# An antibody Fv against a Burkholderiales cupin domain

The target is an (S)-ureidoglycine aminohydrolase cupin domain-containing protein from Burkholderiales, and the sequence used may be one domain of it. The site spans several β-strands and nearby loops, mixing aromatic and charged side chains.

Target sequence: MYCGVWRCEPGHWRIAFGPHEHELFTVLTGRCRVHAASGGWQEAGPGEALYLPPGFEGSFEVLEALTKTYAIVDRG

Starting antibody: VH: EVKLEESGAELVRPGASVTLSCAASGYTFTDYAIHWVKQPPVGGLEWIGTLRPFYDRTAYNQNFKGRATLTADKSSSTAYMELRSLTSEDSAVYYCTRDEVYRAGGRDENGMDYWGQGTSVTVSS VL: DIQMTQSPSSLSASLGGKVTITCQSSQDVNKFLGWYQHKPGKGPRLLIHYANYLQPDIPSRFSGSGSGRDYSFSISNLEPEDTATYYCLQDFFYPWTFGAGTKLELK

The predicted pose of the binder on its target:
């Protein structure tokens, strides 16, 4: 399991999680969206959390310079 | 330097199969997806599918699903595409290309930034 | 599947001039729109990703813009080497889809 604080300026990139990879994060500052490859999205701002399940395919968008805390599980 | 070396030209008969290879060097093979793109003699580019070597994960354009199979050999950093049941419409140049894929904790900043030189496939009777 | 409508299909321009090529997607692709240059006998070359980010080693006379469903690509100060076919690509939804291409010829 990996935990930490992560910072990123605005940007948008694709995510493809493996069958045992998942992430829970909480936004401290900034704003982001997580988009599913099948369509739709969820947004998070300060104090809000999102969960990215195993096998997730989509994209991560940083709308405003983001600081988040995260926990990532990768069983292999 | 990053290189994607594709296999040589193929001349095949209708109904046959062909396997094309794409040997990668100059980067960590499992950090990137390999995509395959078709260029027919007339018309534009068509995306065939992708393979993520780290997990052997694939996705296919429906136009090729059931006829194309993408695989990789991680020990030789080589990707493969098998095309089956070939017709004259499959005559084309086929490219492999890489695309950085976000793993948990990282980010992708590039599109399909390096391409192979292309493999010509000619299907004729 | 996402339809990419690229215009024009061909164009002719003078050295030192400027051209603009457009792509419209059938759905919002969230700026996951790349521009590629393709010359005969070679693999495509990525010029711009994420609608407006110029790749390393690509001259600043190449530019891209747009969001949502409407994207543009421009080349200024045209040089003879710019003779090529140019494609947009949406790389947000599977299957990834190219525009039909724009063949650029310099006089």
């Amino acid at each position: 399991m990996y935990c930490g604080v992560w910072r990123c300026e605005p940007g948008h990139w694709r995510i493809a999680f493996g069958p045992h990879e998942h992430e829970l994060f909480t936004v401290l500052t900034g704003r982001c969206r997580v988009h599913a490859a099948s369509g739709g999205w969820q947004e998070a701002g300060p104090g809000e959390a999102l969960y990215l399940p195993p096998g997730f395919e989509g994209s991560f968008e940083v709308l405003e310079a983001l600081t988040k805390t995260y926990a990532i599980v990768d069983r292999g | 330097e990053v290189k994607l070396e594709e296999s040589g030209a193929e001349l095949v008969r209708p109904g046959a199969s062909v396997t094309l290879s794409c040997a990668a060097s100059g980067y960590t093979f499992t950090d990137y997806a390999i995509h395959w793109v078709k260029q027919p003699p007339v018309g534009g580019l068509e995306w065939i599918g992708t393979l993520r070597p780290f997990y052997d994960r694939t996705a296919y354009n429906q136009n090729f699903k059931g006829r194309a199979t993408l695989t990789a050999d991680k020990s030789s950093s080589t990707a493969y595409m098998e095309l089956r049941s070939l017709t004259s419409e499959d005559s084309a140049v086929y490219y492999c290309t890489r695309d950085e894929v976000y793993r948990a904790g990282g980010r992708d900043e590039n599109g399909m930034d390096y391409w192979g030189q292309g493999t010509s496939v000619t299907v004729s009777s | 599947d996402i339809q990419m409508t690229q215009s024009p299909s061909s164009l002719s321009a003078s050295l030192g001039g400027k051209v603009t090529i457009t792509c419209q997607s059938s759905q919002d692709v969230n700026k996951f729109l790349g521009w590629y240059q393709h010359k005969p006998g070679k693999g495509p070359r990525l010029l711009i990703h994420y609608a407006n980010y110029l790749q390393p080693d690509i001259p600043s006379r190449f530019s891209g813009s747009g969001s949502g469903r409407d994207y543009s690509f421009s080349i200024s100060n045209l040089e003879p080497e710019d003779t090529a076919t140019y494609y947009c690509l949406q790389d947000f939804f599977y299957p990834w889809t190219f525009g039909a291409g724009t063949k650029l010829e310099l006089k």

All structures and binding effects here come from computation, not from experiment. Numbering runs sequentially along each chain, not by an antibody scheme. Antibody residues are marked heavy-chain or light-chain, and unmarked residues belong to the target.

## The strand from H12 to A16

Step 1 makes heavy-chain Y102K in CDR-H3, and predicted affinity rises. The tyrosine packs on W13 and I15, whereas the lysine forms a backbone-to-backbone hydrogen bond with A16. Light-chain Y50 also gains a hydrogen bond to H12, and light-chain F92 reaches A36 and A37. Since the bond to A16 uses no side-chain atoms, the benefit may come from how the loop settles. This design becomes the running best.

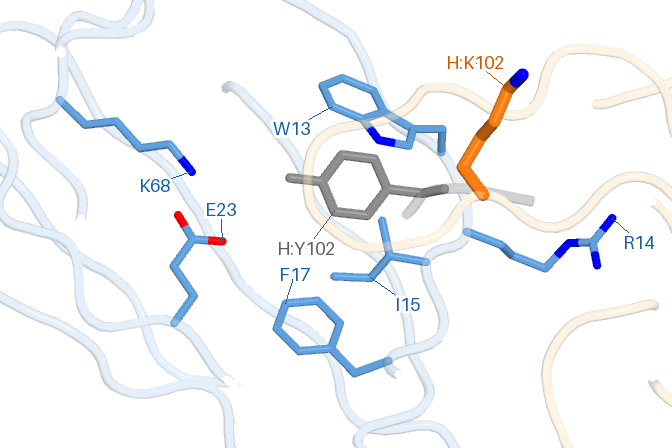
Heavy-chain Y102K near W13, I15 and F17, with the old side chain gray, the new one orange and target residues blue. Throughout, dashed lines are the polar contacts of just the one model drawn; the discussion ignores those that don't recur across predictions.

With light-chain F32G in CDR-L1, step 2 sends computed binding sharply down. The phenylalanine lies against H12, W13, R14 and S59, and with glycine the antibody has no reliable modelled placement. Removing the whole side chain probably costs both packing and loop rigidity. The change is dropped.

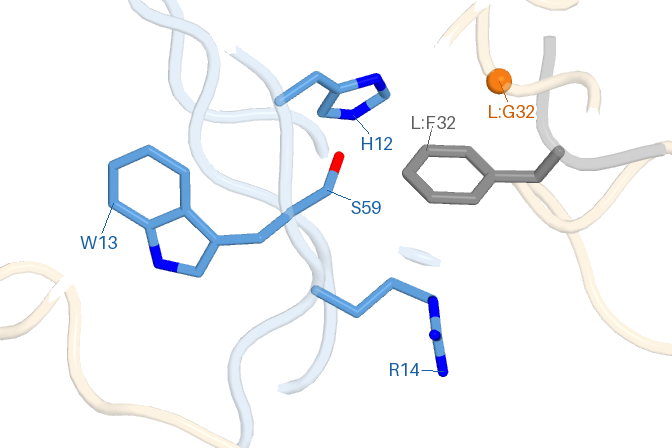
Light-chain F32G beside H12, W13, R14 and S59.

Step 3, light-chain Y50R in CDR-L2, leaves predicted affinity about level. Tyrosine packs on H12 and hydrogen-bonds to it. Arginine also packs there and bonds to its backbone, so it seems to do much the same job. The tyrosine stays.

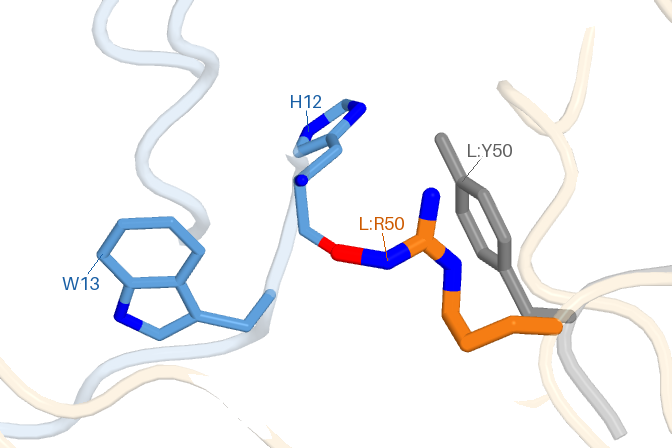
Light-chain Y50R next to H12 and W13.

## Around F17, H35 and W13

Computed binding goes down in step 4, which tries heavy-chain R52N in CDR-H2. The arginine only grazes A16 and F17, yet the asparagine version yields no dependable model of the complex. Such faint contacts do not explain the loss, though a positive charge near E57 may matter. Arginine is retained.

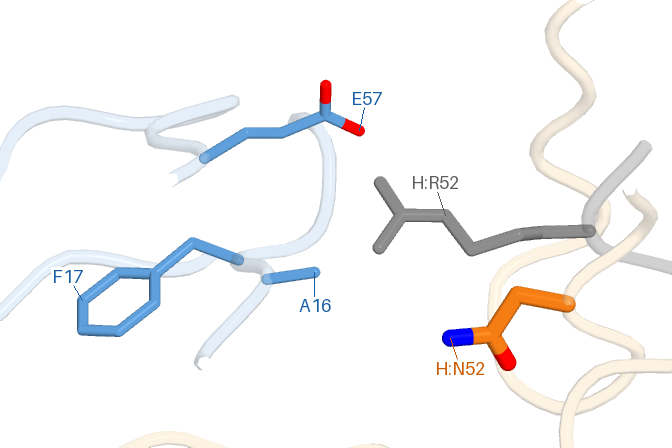
Heavy-chain R52N with A16, F17 and E57.

Step 5 introduces light-chain F92L in CDR-L3, and predicted affinity falls steeply. The ring covers H35, A36, A37, G58 and S59, while the leucine variant cannot be positioned with confidence. Leucine is also hydrophobic, so the broad, flat shape of phenylalanine is probably what counts. The change is discarded.

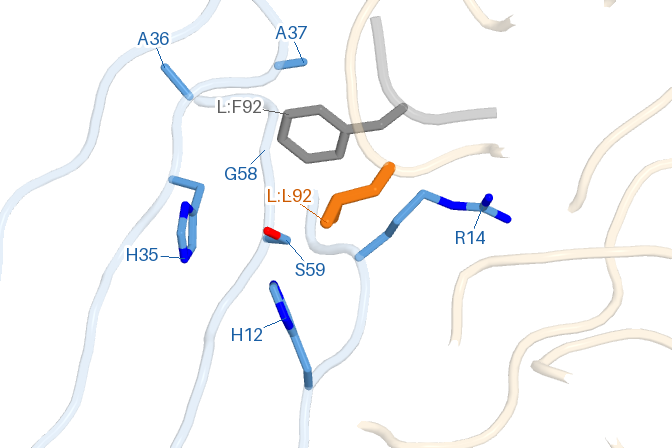
Light-chain F92L among H35, A36, A37, G58 and S59.

Heavy-chain A104I in CDR-H3, step 6, makes little difference to computed binding. Isoleucine keeps alanine's contact with F17 and adds I15, but neighboring heavy-chain R103 loses its salt bridge to D74. The two effects may cancel, and alanine remains.

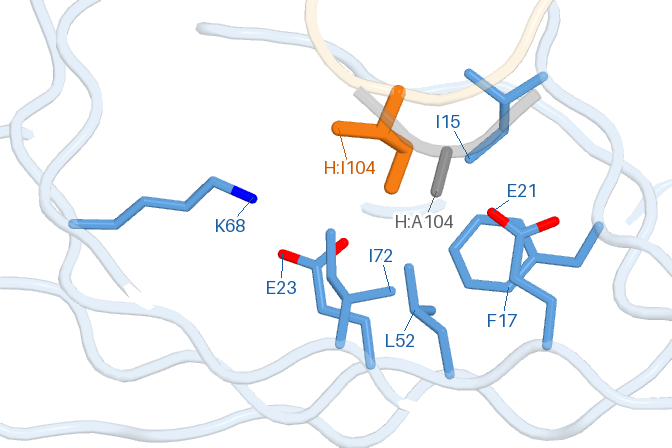
Heavy-chain A104I near I15, F17, E21 and I72.

Predicted affinity holds steady in step 7, with heavy-chain R107S in the same loop. Arginine brushes C8 and W13, and serine brushes only W13. Neither appears to contribute much, and the running best is unchanged.

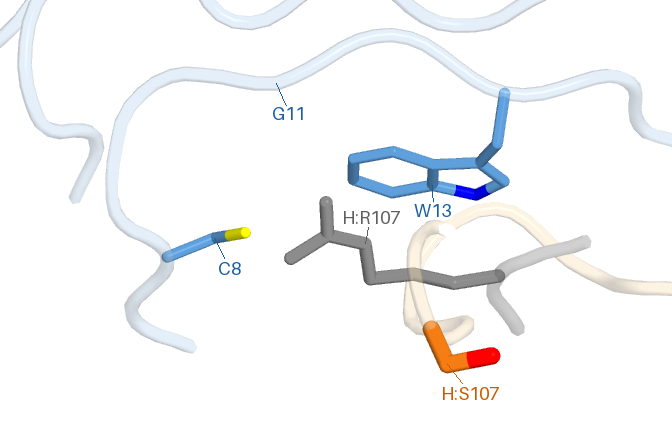
Heavy-chain R107S with C8, G11 and W13.

## The H12 patch and the side toward Y70

Step 8 combines heavy-chain R107M with light-chain N30F, F32I and F93I, and computed binding goes up. Heavy-chain M107 packs on C8, G11 and W13, where arginine made scant contact. In CDR-L1, light-chain F30 lies against H12 and H35, which asparagine hardly reached, and its backbone hydrogen-bonds to H12. The smaller light-chain I32 keeps H12 and R14 but gives up W13 and S59. In CDR-L3, light-chain I93 meets G39 in place of A37.

Elsewhere, light-chain Y94 gains a backbone bond with A37, while heavy-chain Y55 and light-chain Y50 lose their hydrogen bonds to E21 and H12. Better nonpolar coverage around H12 may outweigh those losses, but this step cannot credit any single change. All four enter the running best.

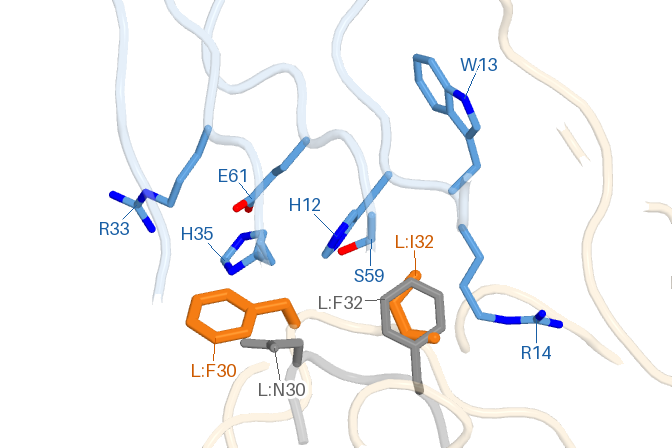
Light-chain F32I and N30F around H12, W13, R14 and H35.

In step 9, heavy-chain A104R makes predicted affinity rise sharply. Alanine's packing on F17 gives way to a hydrogen bond from arginine to Y70. Heavy-chain V101 regains contact with A16, and light-chain F30 and I93 reach W41 and A37. Since isoleucine brought no gain here on an earlier design, a long polar side chain seems more useful than hydrophobic bulk, perhaps helped by the nearby acids E21 and E23. The change is carried forward.

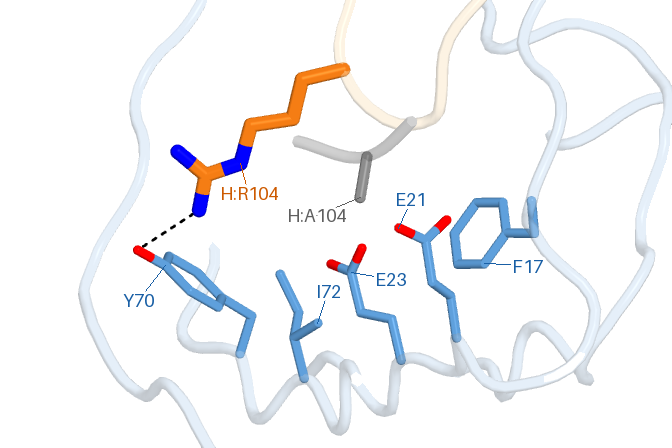
Heavy-chain A104R with F17, E21, E23 and Y70.

## Packing from G11 to R14

Step 10 brings together heavy-chain R52K and D99E with light-chain F30I and F92Y, and computed binding goes down a long way. Heavy-chain K52 and E99 preserve their predecessors' salt bridges, to E57 and R14 respectively. Light-chain I30 keeps H35 but loses W41 and H12, including the backbone bond. Light-chain Y92 adds a hydrogen bond to H35 but also leaves H12, as does heavy-chain M107. Uncovering H12 is a plausible cause, although the four effects cannot be separated. None is kept.

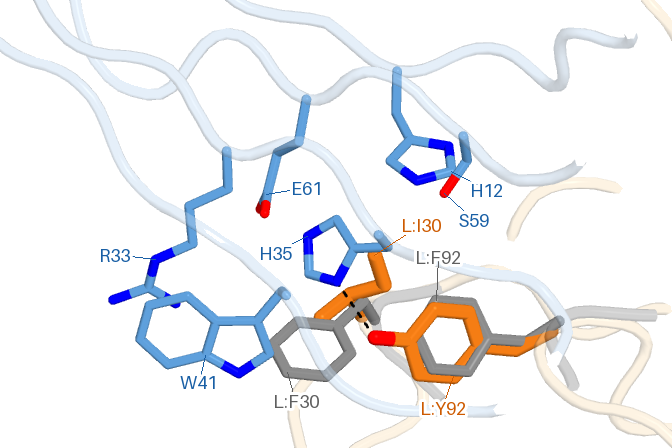
Light-chain F30I and F92Y near H12, H35 and W41.

Predicted affinity falls heavily in step 11, where light-chain I32F restores the starting residue. Phenylalanine adds W13 and S59 to isoleucine's contacts with H12 and R14. However, heavy-chain M107 comes away from G11 and H12, and light-chain F30 loses its backbone bond to H12. The ring apparently crowds these newer neighbors. Taken with the glycine result, this suggests the position needs a side chain sized to its surroundings. Isoleucine stays.

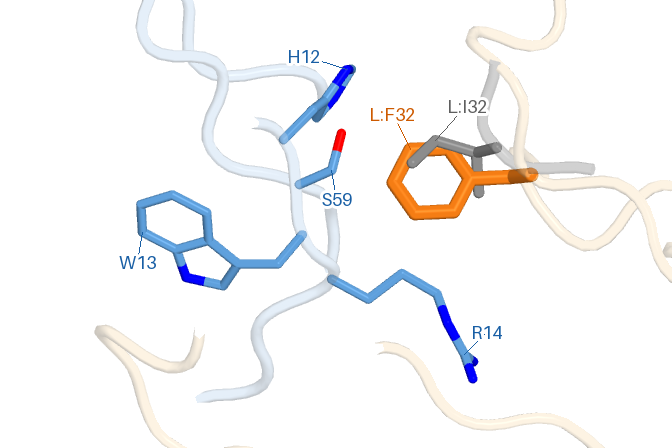
Light-chain I32F against H12, W13, R14 and S59.

Step 12 tries heavy-chain M107I, and computed binding goes down. Methionine stretches across G11, H12 and W13, while isoleucine touches only W13. The shorter, branched side chain probably lacks the reach, and it is not adopted.

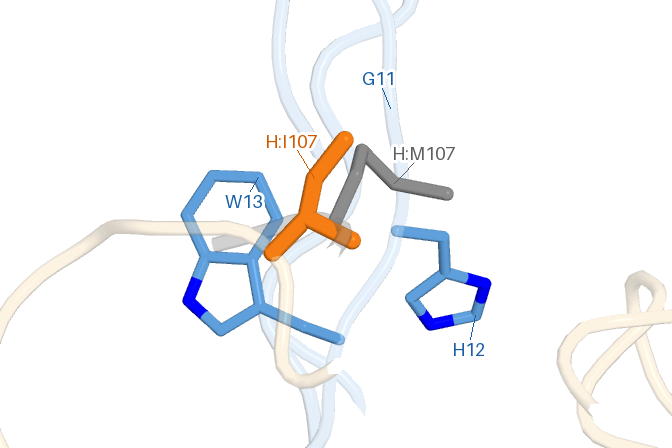
Heavy-chain M107I beside G11, H12 and W13.

Heavy-chain M107R, a reversion, makes predicted affinity fall in step 13. Arginine gives up the packing on G11, H12 and W13 and merely skims C8 and E9. Length alone seems insufficient, and with serine no better than arginine earlier, the patch appears to prefer a long nonpolar side chain. Methionine remains.

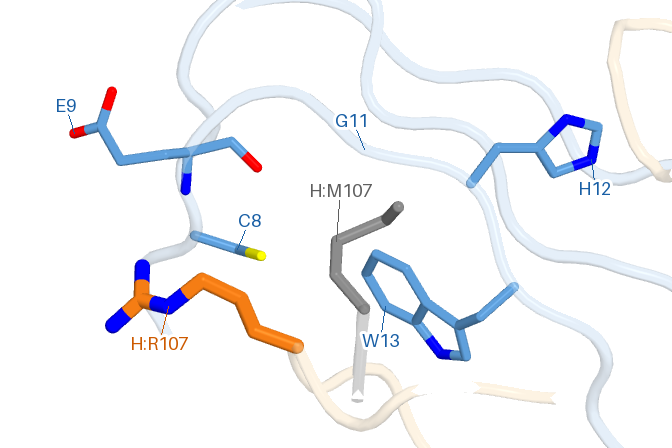
Heavy-chain M107R with C8, E9, G11, H12 and W13.

## The charged residues E57 and R14

Step 14 makes light-chain Y94I in CDR-L3, and computed binding goes down markedly. Both residues pack on A37 and share a backbone bond with it, but isoleucine has no hydroxyl to hydrogen-bond with E57. That missing bond is the likely cause, and new packing of heavy-chain R52 on E57 does not compensate. Tyrosine is kept.

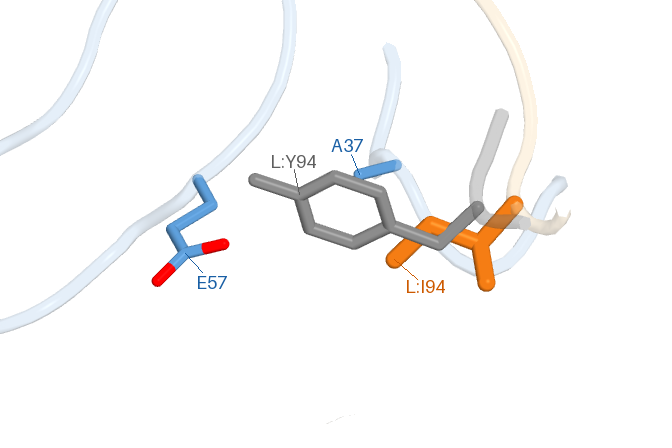
Light-chain Y94I with A37 and E57.

With heavy-chain D99N in CDR-H3, step 15, predicted affinity falls by a wide margin. Aspartate forms a salt bridge with R14, which the neutral asparagine scarcely contacts. Heavy-chain V101, R103 and M107 also lose packing on A16, F17 and G11, while heavy-chain R104 picks up Y2 and E21. The two side chains are close in size, so the charge probably anchors the loop. The change is rejected.

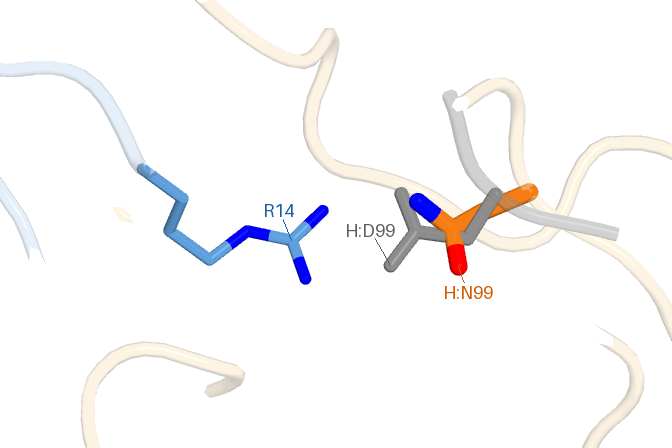
Heavy-chain D99N next to R14.

## What the target wants

The best design overall is the one from step 9, with predicted affinity far above the start and a confidently modelled interface. It carries heavy-chain Y102K, A104R and R107M, and light-chain N30F, F32I and F93I.

Final antibody: VH: EVKLEESGAELVRPGASVTLSCAASGYTFTDYAIHWVKQPPVGGLEWIGTLRPFYDRTAYNQNFKGRATLTADKSSSTAYMELRSLTSEDSAVYYCTRDEVKRRGGMDENGMDYWGQGTSVTVSS VL: DIQMTQSPSSLSASLGGKVTITCQSSQDVFKILGWYQHKPGKGPRLLIHYANYLQPDIPSRFSGSGSGRDYSFSISNLEPEDTATYYCLQDFIYPWTFGAGTKLELK

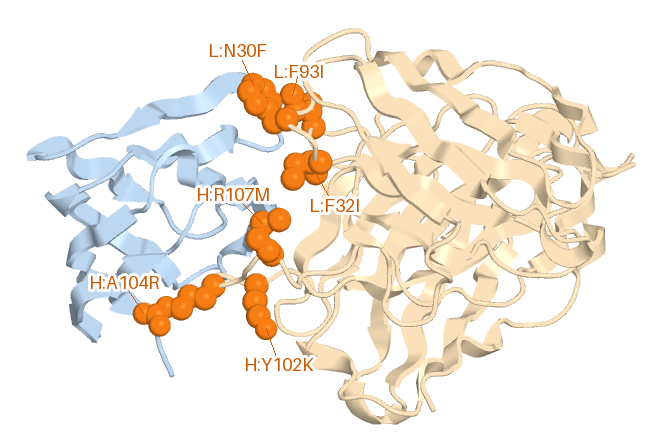
The whole final complex, with the target pale blue, the antibody pale orange and side chains that differ from the start as orange spheres.

The predictions favor acidic partners for R14, supplied by heavy-chain D99 and the untested light-chain D91. Around E57 they favor the hydroxyl of light-chain Y94 and arginine at heavy-chain 52. In CDR-H3, they favor lysine over tyrosine at heavy-chain 102, where the backbone pairs with A16, and arginine at heavy-chain 104 to reach Y70.

The patch formed by G11, H12, W13 and H35 is predicted to prefer closely fitted nonpolar side chains: a long, flexible methionine at heavy-chain 107, phenylalanine at light-chain 92 and probably 30, and a medium-sized isoleucine at light-chain 32. The predictions argue against neutralizing heavy-chain D99, replacing the rings at light-chain 92 or 94 with aliphatic side chains, and either emptying light-chain 32 or enlarging it once its neighbors fill the patch.